Student: The target is a gelsolin-like domain-containing protein, possibly just one domain of it, and the binder is a 69-residue minibinder.

Target: MDSNEGEEPEEMLKVLGQMPALAESTSEEDSQADASNSASLYKVSDATGSLTKTKVSEKCPFAKELLVRDDCFILDNGANGKVFVWKGKGANAAVKTEALQMADNFIEEMKYPRMKTQVEILPQGKETIIFKQFFKNWN

Starting design: NSSYKEYKKEIKEILEELLDIIEIYIIIIKIILKKNKGLSKGMREILYFILRILYDMRNFIVIWLDDND

Computed backbone of the complex, before any changes:
């Protein structure tokens, strides 16, 4: 007798003792739970006088304070078909251009399927709900 | 001068409305790709192609709005 009550945490799915039918339809937007294992956050900055690209965290959910307004950031979630480019309001054109190029390079370097991988460009203040879900306490 | 600012504001508003429409279509196509099990392989590839075009259009508009703000 299978229970169809499906609000099971992913811990239950990992032990494979239950199969809640509704969990599959409600976990669609929980890329935090599934894709966070492969999500990485990078900073693109010219604060030192030259363009630098630095990985700042692999521990999702990320601290929102990592997003500094004078820089651009790349959130690599290509395992789930998405690469985000966040543009700080104070970032200059060279930093913004390098961030876009770095996002494109991630798709190639990681061998993400080009046709199923999307780049989402996000000016500061215009973040999407999906992007915000990678961060602690954004709401 | 104020006429120019009004004109630019109107263009910005039109582009923001278009951006909203594009975001809606992106969501719809993603839902179709995820939940519609009757799609043929050819239909899936067409929808992925449309999705890529929509993201390109979205990103172009977003860049323009950011550059002209």
């Amino acid at each position: 007798m299978d229970s169809n009550e499906g609000e099971e945490p992913e811990e239950m799915l990992k032990v494979l003792g239950q199969m809640p039918a509704l969990a599959e339809s409600t976990s669609e937007e929980d890329s935090q739970a599934d894709a966070s294992n492969s999500a990485s956050l990078y900073k693109v900055s010219d604060a030192t006088g030259s363009l630098t690209k630095t990985k700042v965290s692999e521990k999702c959910p990320f601290a929102k304070e990592l997003l500094v307004r004078d820089d651009c950031f790349i959130l690599d979630n290509g395992a789930n078909g998405k690469v985000f480019v966040w543009k700080g309001k104070g970032a200059n054109a060279a930093v913004k251009t390098e961030a876009l190029q770095m996002a494109d390079n991630f798709i190639e370097e990681m061998k993400y399927p080009r046709m199923k991988t999307q780049v989402e460009i996000l000016p500061q203040g215009k973040e999407t709900i999906i992007f915000k879900q990678f961060f602690k306490n954004w709401n | 001068n104020s006429s120019y600012k009004e004109y630019k504001k109107e263009i910005k508003e039109i582009l923001e409305e278009l951006l909203d429409i594009i975001e809606i279509y992106i969501i719809i196509i993603k839902i179709i790709l995820k939940k519609n099990k009757g799609l043929s392989k050819g239909m899936r590839e067409i929808l992925y192609f449309i999705l890529r075009i929509l993201y390109d259009m979205r990103n172009f508009i977003v860049i323009w709005l950011d550059d002209n703000d």

How does the binder sit?

Tutor: Its second helix lies along a target strand. Binder Y48, L51 and Y55 rest against target K116 and Q118, while R58 and N59 hydrogen-bond to the strand's backbone. Further along, binder V62 and I63 meet target I121, and binder D66 forms salt bridges with target K87 and K96. On the first helix, binder K34 pairs with target E28, and binder K30 lies near target K82. All structures and binding effects here are inferred by computation, not measured.

Student: What happens in the first round, with I31Y and R52K?

Tutor: The pair is predicted to improve binding and gives the new working design. Binder I31 has no stable contact, whereas the larger tyrosine reaches target V15 and L22. Binder R52 only grazes target Q118, but the lysine lies against target M115. The pose moves, bringing binder Y55 against target E120. Added packing plausibly helps, though either substitution could be responsible.

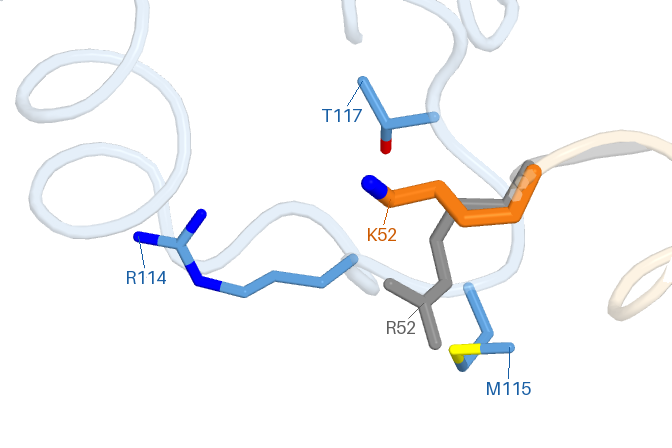
R52K near target R114, M115 and T117, with the old binder laid onto the new pose, the old side chain gray, the new one orange and target residues blue. These views use one predicted model apiece and draw its polar contacts as dashes; only those that persist from model to model count as bonds in the text.

Student: How about F49K with N59S?

Tutor: Predicted binding is greatly reduced, and the model finds no reliable pose. Before the change, binder F49 packs against target M115, and binder N59 hydrogen-bonds to the backbone of target V119 and I121. Lysine replaces a hydrophobic ring with a charge, and serine may be too short to bridge those backbone groups.

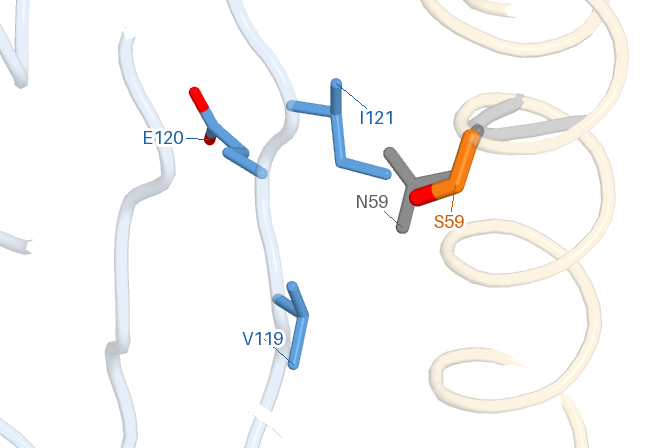
N59S beside target V119, E120 and I121, with the variant laid onto the earlier design's pose.

Student: And I32T with L51Y?

Tutor: Predicted binding is essentially unchanged, so the working design stays. Binder position 32 makes no lasting contact either way, and Y51 rests on target Q118 as leucine does, suggesting room for a ring. The pose shifts, parting binder K34 from target E29 and binder K52 from target M115, at no evident net cost.

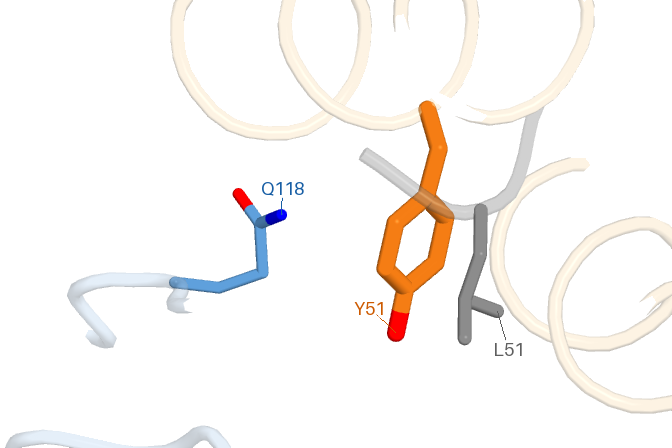
L51Y beside target Q118.

Student: What do I24L and Y48S do?

Tutor: The modelled interface deteriorates. Binder I24 packs against target M19, which the differently branched leucine only brushes. Binder Y48 lies against target K116, and serine loses that contact. An aromatic ring can cover the hydrocarbon part of a lysine, so both substitutions may sacrifice useful packing.

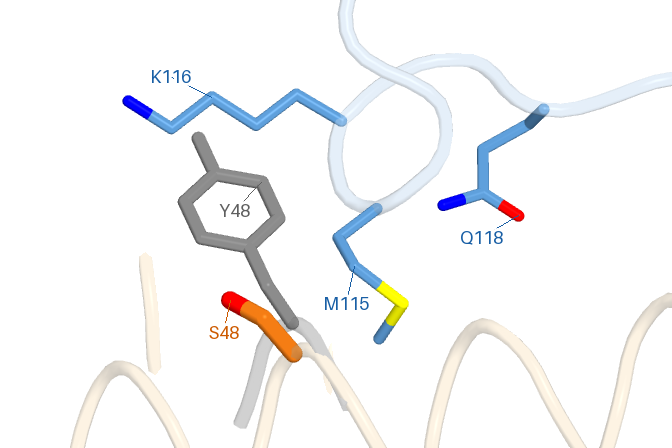
Y48S near target M115, K116 and Q118.

Student: Suppose the round combines I28F and K52R?

Tutor: That variant is far less likely to bind, by the model. Binder I28 nestles against target V15, L16 and M19, while phenylalanine meets M12 and V15 in a shifted pose. Restoring arginine at binder position 52 leaves only glancing contact with target R114 and M115, and binder K34 leaves target E29. Both substitutions preserve chemical class, so shape may be the problem.

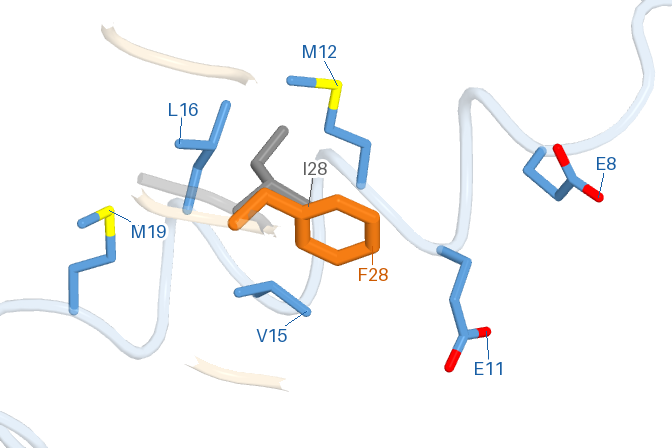
I28F among target E8, E11, M12, V15, L16 and M19.

Student: What about I28W with Y48E?

Tutor: Together they are predicted to impair binding. Binder W28 keeps target L16 and M19 but loses V15, and binder K34 again leaves target E29. Glutamate might seem a natural partner for target K116, yet binder E48 makes no steady contact. As with serine, losing the tyrosine's packing could contribute.

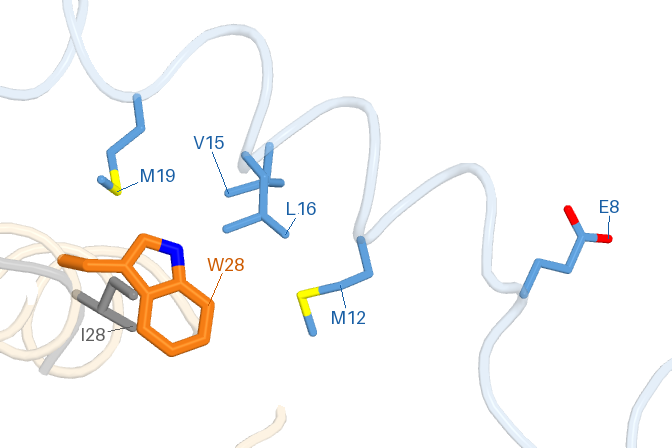
I28W among target E8, M12, V15, L16 and M19.

Student: How do S40G and L51F fare?

Tutor: The modelled interface is about as good as before, and neither is kept. Binder position 40 sits in a loop with no stable target contact. Binder F51 packs against target Q118, so a ring again seems tolerated. The contact between binder K34 and target E29 disappears with little apparent consequence.

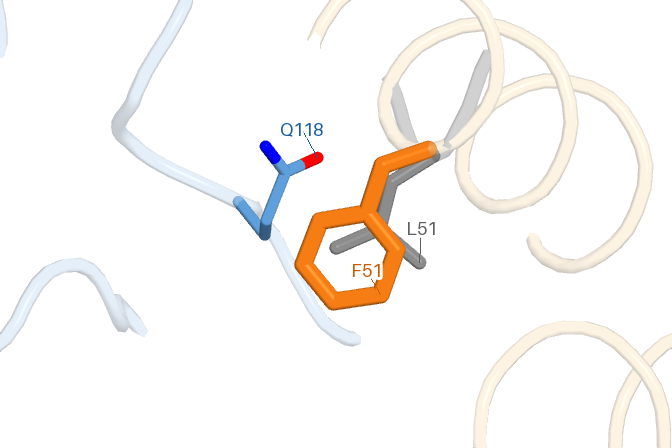
L51F beside target Q118.

Student: What follows from Y55F and D66G?

Tutor: They are predicted to diminish binding sharply, leaving no trustworthy pose. Phenylalanine lacks the hydroxyl with which binder Y55 hydrogen-bonds to target K82. Glycine removes binder D66's salt bridges to target K87 and K96 and its packing on P123, and may also loosen the helix. The round cannot separate these losses.

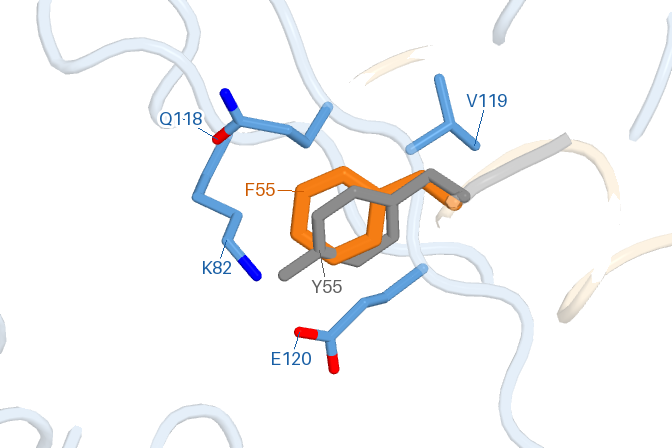
Y55F near target K82, Q118, V119 and E120, with the variant laid onto the earlier design's pose.

Student: And E16N with K30E?

Tutor: Predicted binding is greatly improved, and both join the working design. Binder position 16 has no steady contact before or after. Binder K30 pairs with target D30 but sits close to the like charge of target K82, whereas glutamate forms a salt bridge with K82. The pose adjusts: binder K52 now hydrogen-bonds to the backbone of target R114 and T117, binder Y55 packs against target K82, and binder K34 leaves target E29. Turning repulsion into attraction is the likeliest explanation, although K30E is not tested alone.

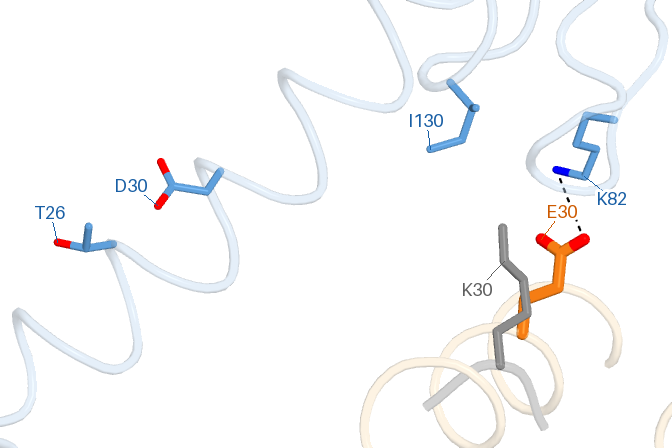
K30E among target T26, D30, K82 and I130.

Student: What comes of E13K and E45D?

Tutor: Predicted binding stays about level, so neither is carried forward. The pose moves, but neither binder position holds a target contact before or after, which may be why even a charge reversal passes unnoticed.

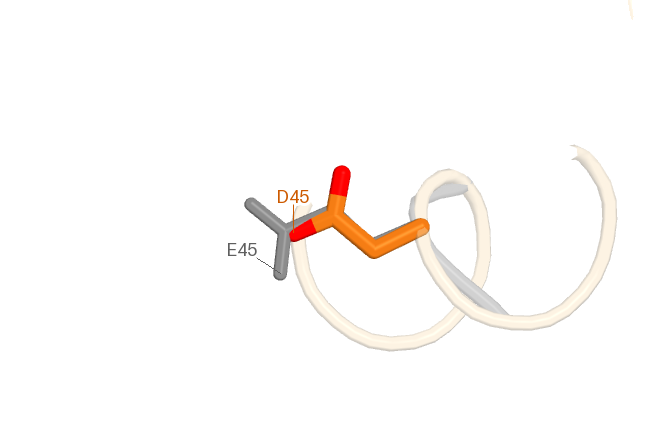
E45D, with the old binder laid onto the new pose and no target residue close enough to draw.

Student: What about E30A and Y55V?

Tutor: By the model, this variant is less likely to bind. Binder A30 cannot form the salt bridge to target K82. Binder V55 keeps target Q118 but lacks the tyrosine's reach to K82 and E120. As the pose shifts, binder K52 loses its backbone hydrogen bonds and binder R58 comes off target E120. Leaving target K82 without either partner probably matters.

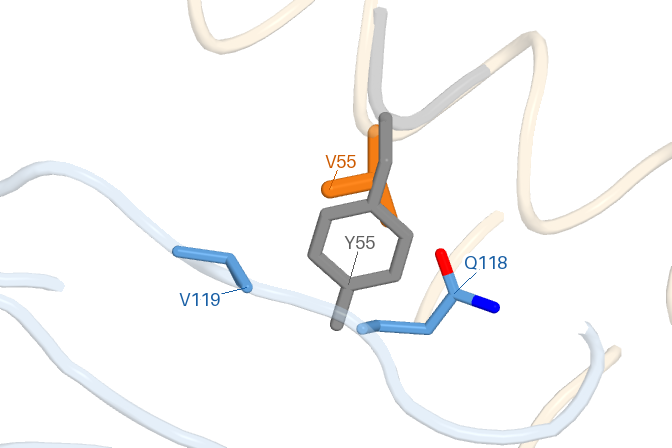
Y55V near target Q118 and V119, with the old binder laid onto the new pose.

Student: And F49M with L51K?

Tutor: Predicted binding is reduced. Binder M49 still meets target M115, and binder K51 still meets target Q118, so those contacts alone do not explain it. The pose changes, however, and binder K52 loses its hydrogen bonds to target R114 and T117, a possible indirect cost.

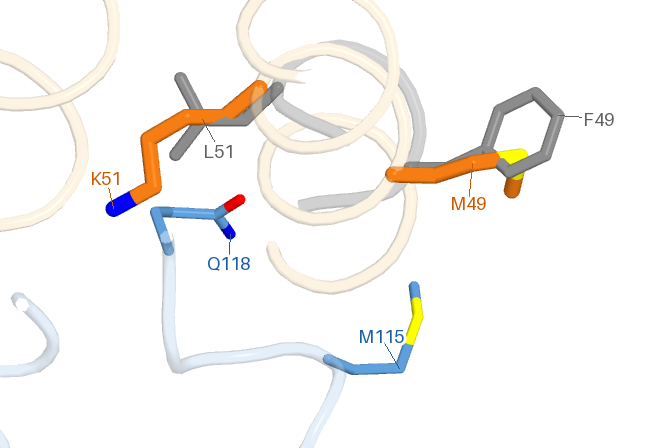
L51K and F49M near target M115 and Q118, with the old binder laid onto the new pose.

Student: How does the round with L51I and N59G go?

Tutor: These substitutions are predicted to impair binding. Binder I51 only skims target Q118, and binder G59 has no side chain to bond with the backbone of target V119 and I121. In the altered pose, binder K52 loses target R114 and binder R58 loses target E120. Binder D66 gains packing on target K87 and binder D67 a hydrogen bond to target T97, apparently without compensating.

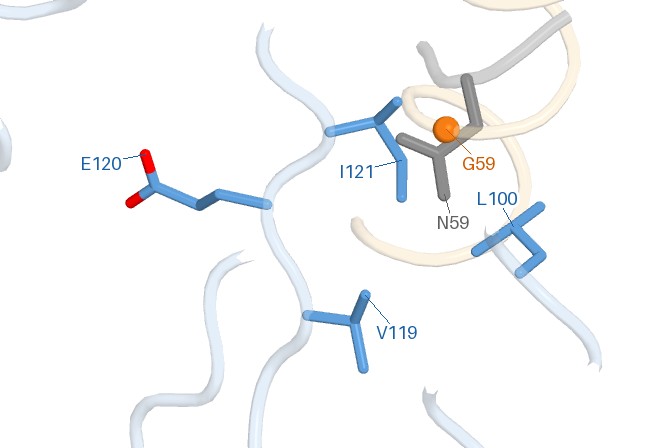
N59G near target L100, V119, E120 and I121.

Student: What happens with K52W and R58I?

Tutor: The modelled interface deteriorates severely. Binder W52 packs against target M115 in place of the lysine's backbone hydrogen bonds. Binder I58 loses the arginine's hold on target E120 and the I121 backbone. The binder shifts, its Y55 no longer packing on target K82, while its Y31 gains target M19 and its E45 pairs with target K116. Those gains seem a poor trade for long side chains that donate hydrogen bonds.

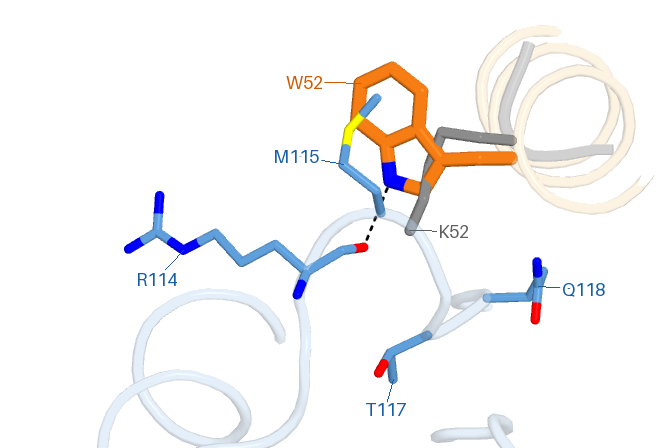
K52W near target R114, M115, T117 and Q118, with the old binder laid onto the new pose.

Student: And Y48M with K52I?

Tutor: Predicted binding falls steeply. Binder M48 preserves contact with target K116, while binder I52 rests on target M115 and cannot bond to the R114 and T117 backbone through its side chain. As with tryptophan, hydrophobic contact seems unable to replace the lysine's amino group, though Y48M may share responsibility.

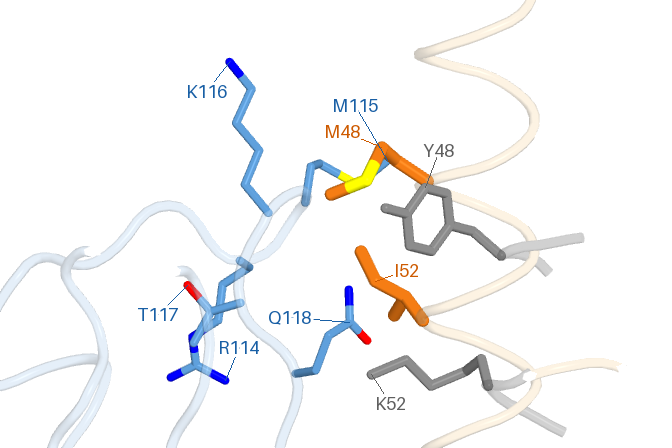
K52I and Y48M beside target R114, M115, K116, T117 and Q118.

Student: What do E30K and I63M do?

Tutor: They are predicted to diminish binding. Binder M63 packs against target L100 and I121, just as isoleucine does. Binder K30 again puts a positive charge beside target K82, the pose shifts, and binder K52 loses its backbone hydrogen bonds. This supports the inference that an acid at binder position 30 helps seat the binder.

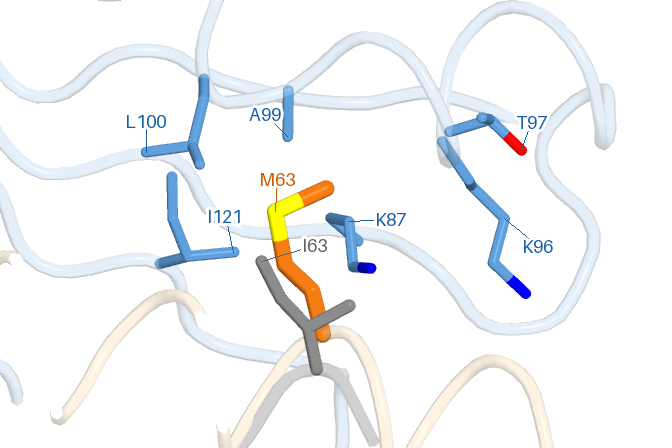
I63M among target K87, K96, T97, A99, L100 and I121.

Student: Which design comes out best overall?

Tutor: The working design carrying E16N, K30E, I31Y and R52K. Its modelled interface is confident, and its predicted binding is greatly improved over the start.

Final design: NSSYKEYKKEIKEILNELLDIIEIYIIIIEYILKKNKGLSKGMREILYFILKILYDMRNFIVIWLDDND

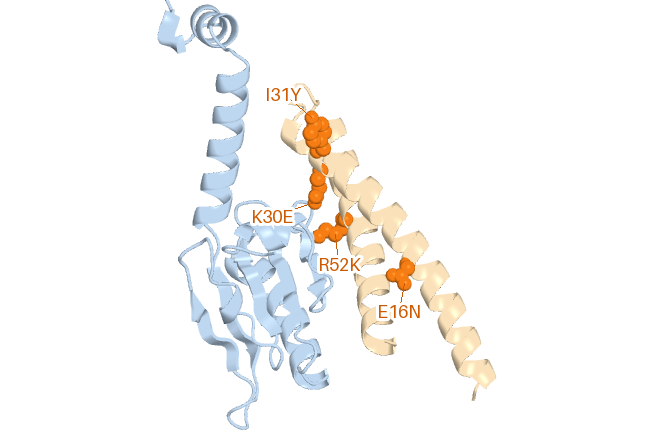
The whole final complex, with the target pale blue, the binder pale orange and side chains that differ from the start as orange spheres.

Student: So what does this target want from a binder?

Tutor: Since substitutions come in pairs, individual preferences remain inferences. The predictions favor a helix that presents hydrogen-bond donors to the target's exposed backbone: binder K52 for target R114 and T117, binder R58 for I121, and binder N59 for V119 and I121. They also favor acids facing the target's lysines, with binder E30 at K82, assisted by binder Y55's hydroxyl, and binder D66 at K87 and K96.

Packing supports these polar contacts. The favored arrangement has aromatic binder residues 48 and 49 against target K116 and M115, leucine or an aromatic ring at binder 51 against target Q118, and hydrophobic binder residues 62 and 63 around target I121. The predictions argue against a positive charge at binder 30, hydrophobic replacements at 52 or 58, bulky rings at 28, and shortening the side chains at 48, 55, 59 or 66.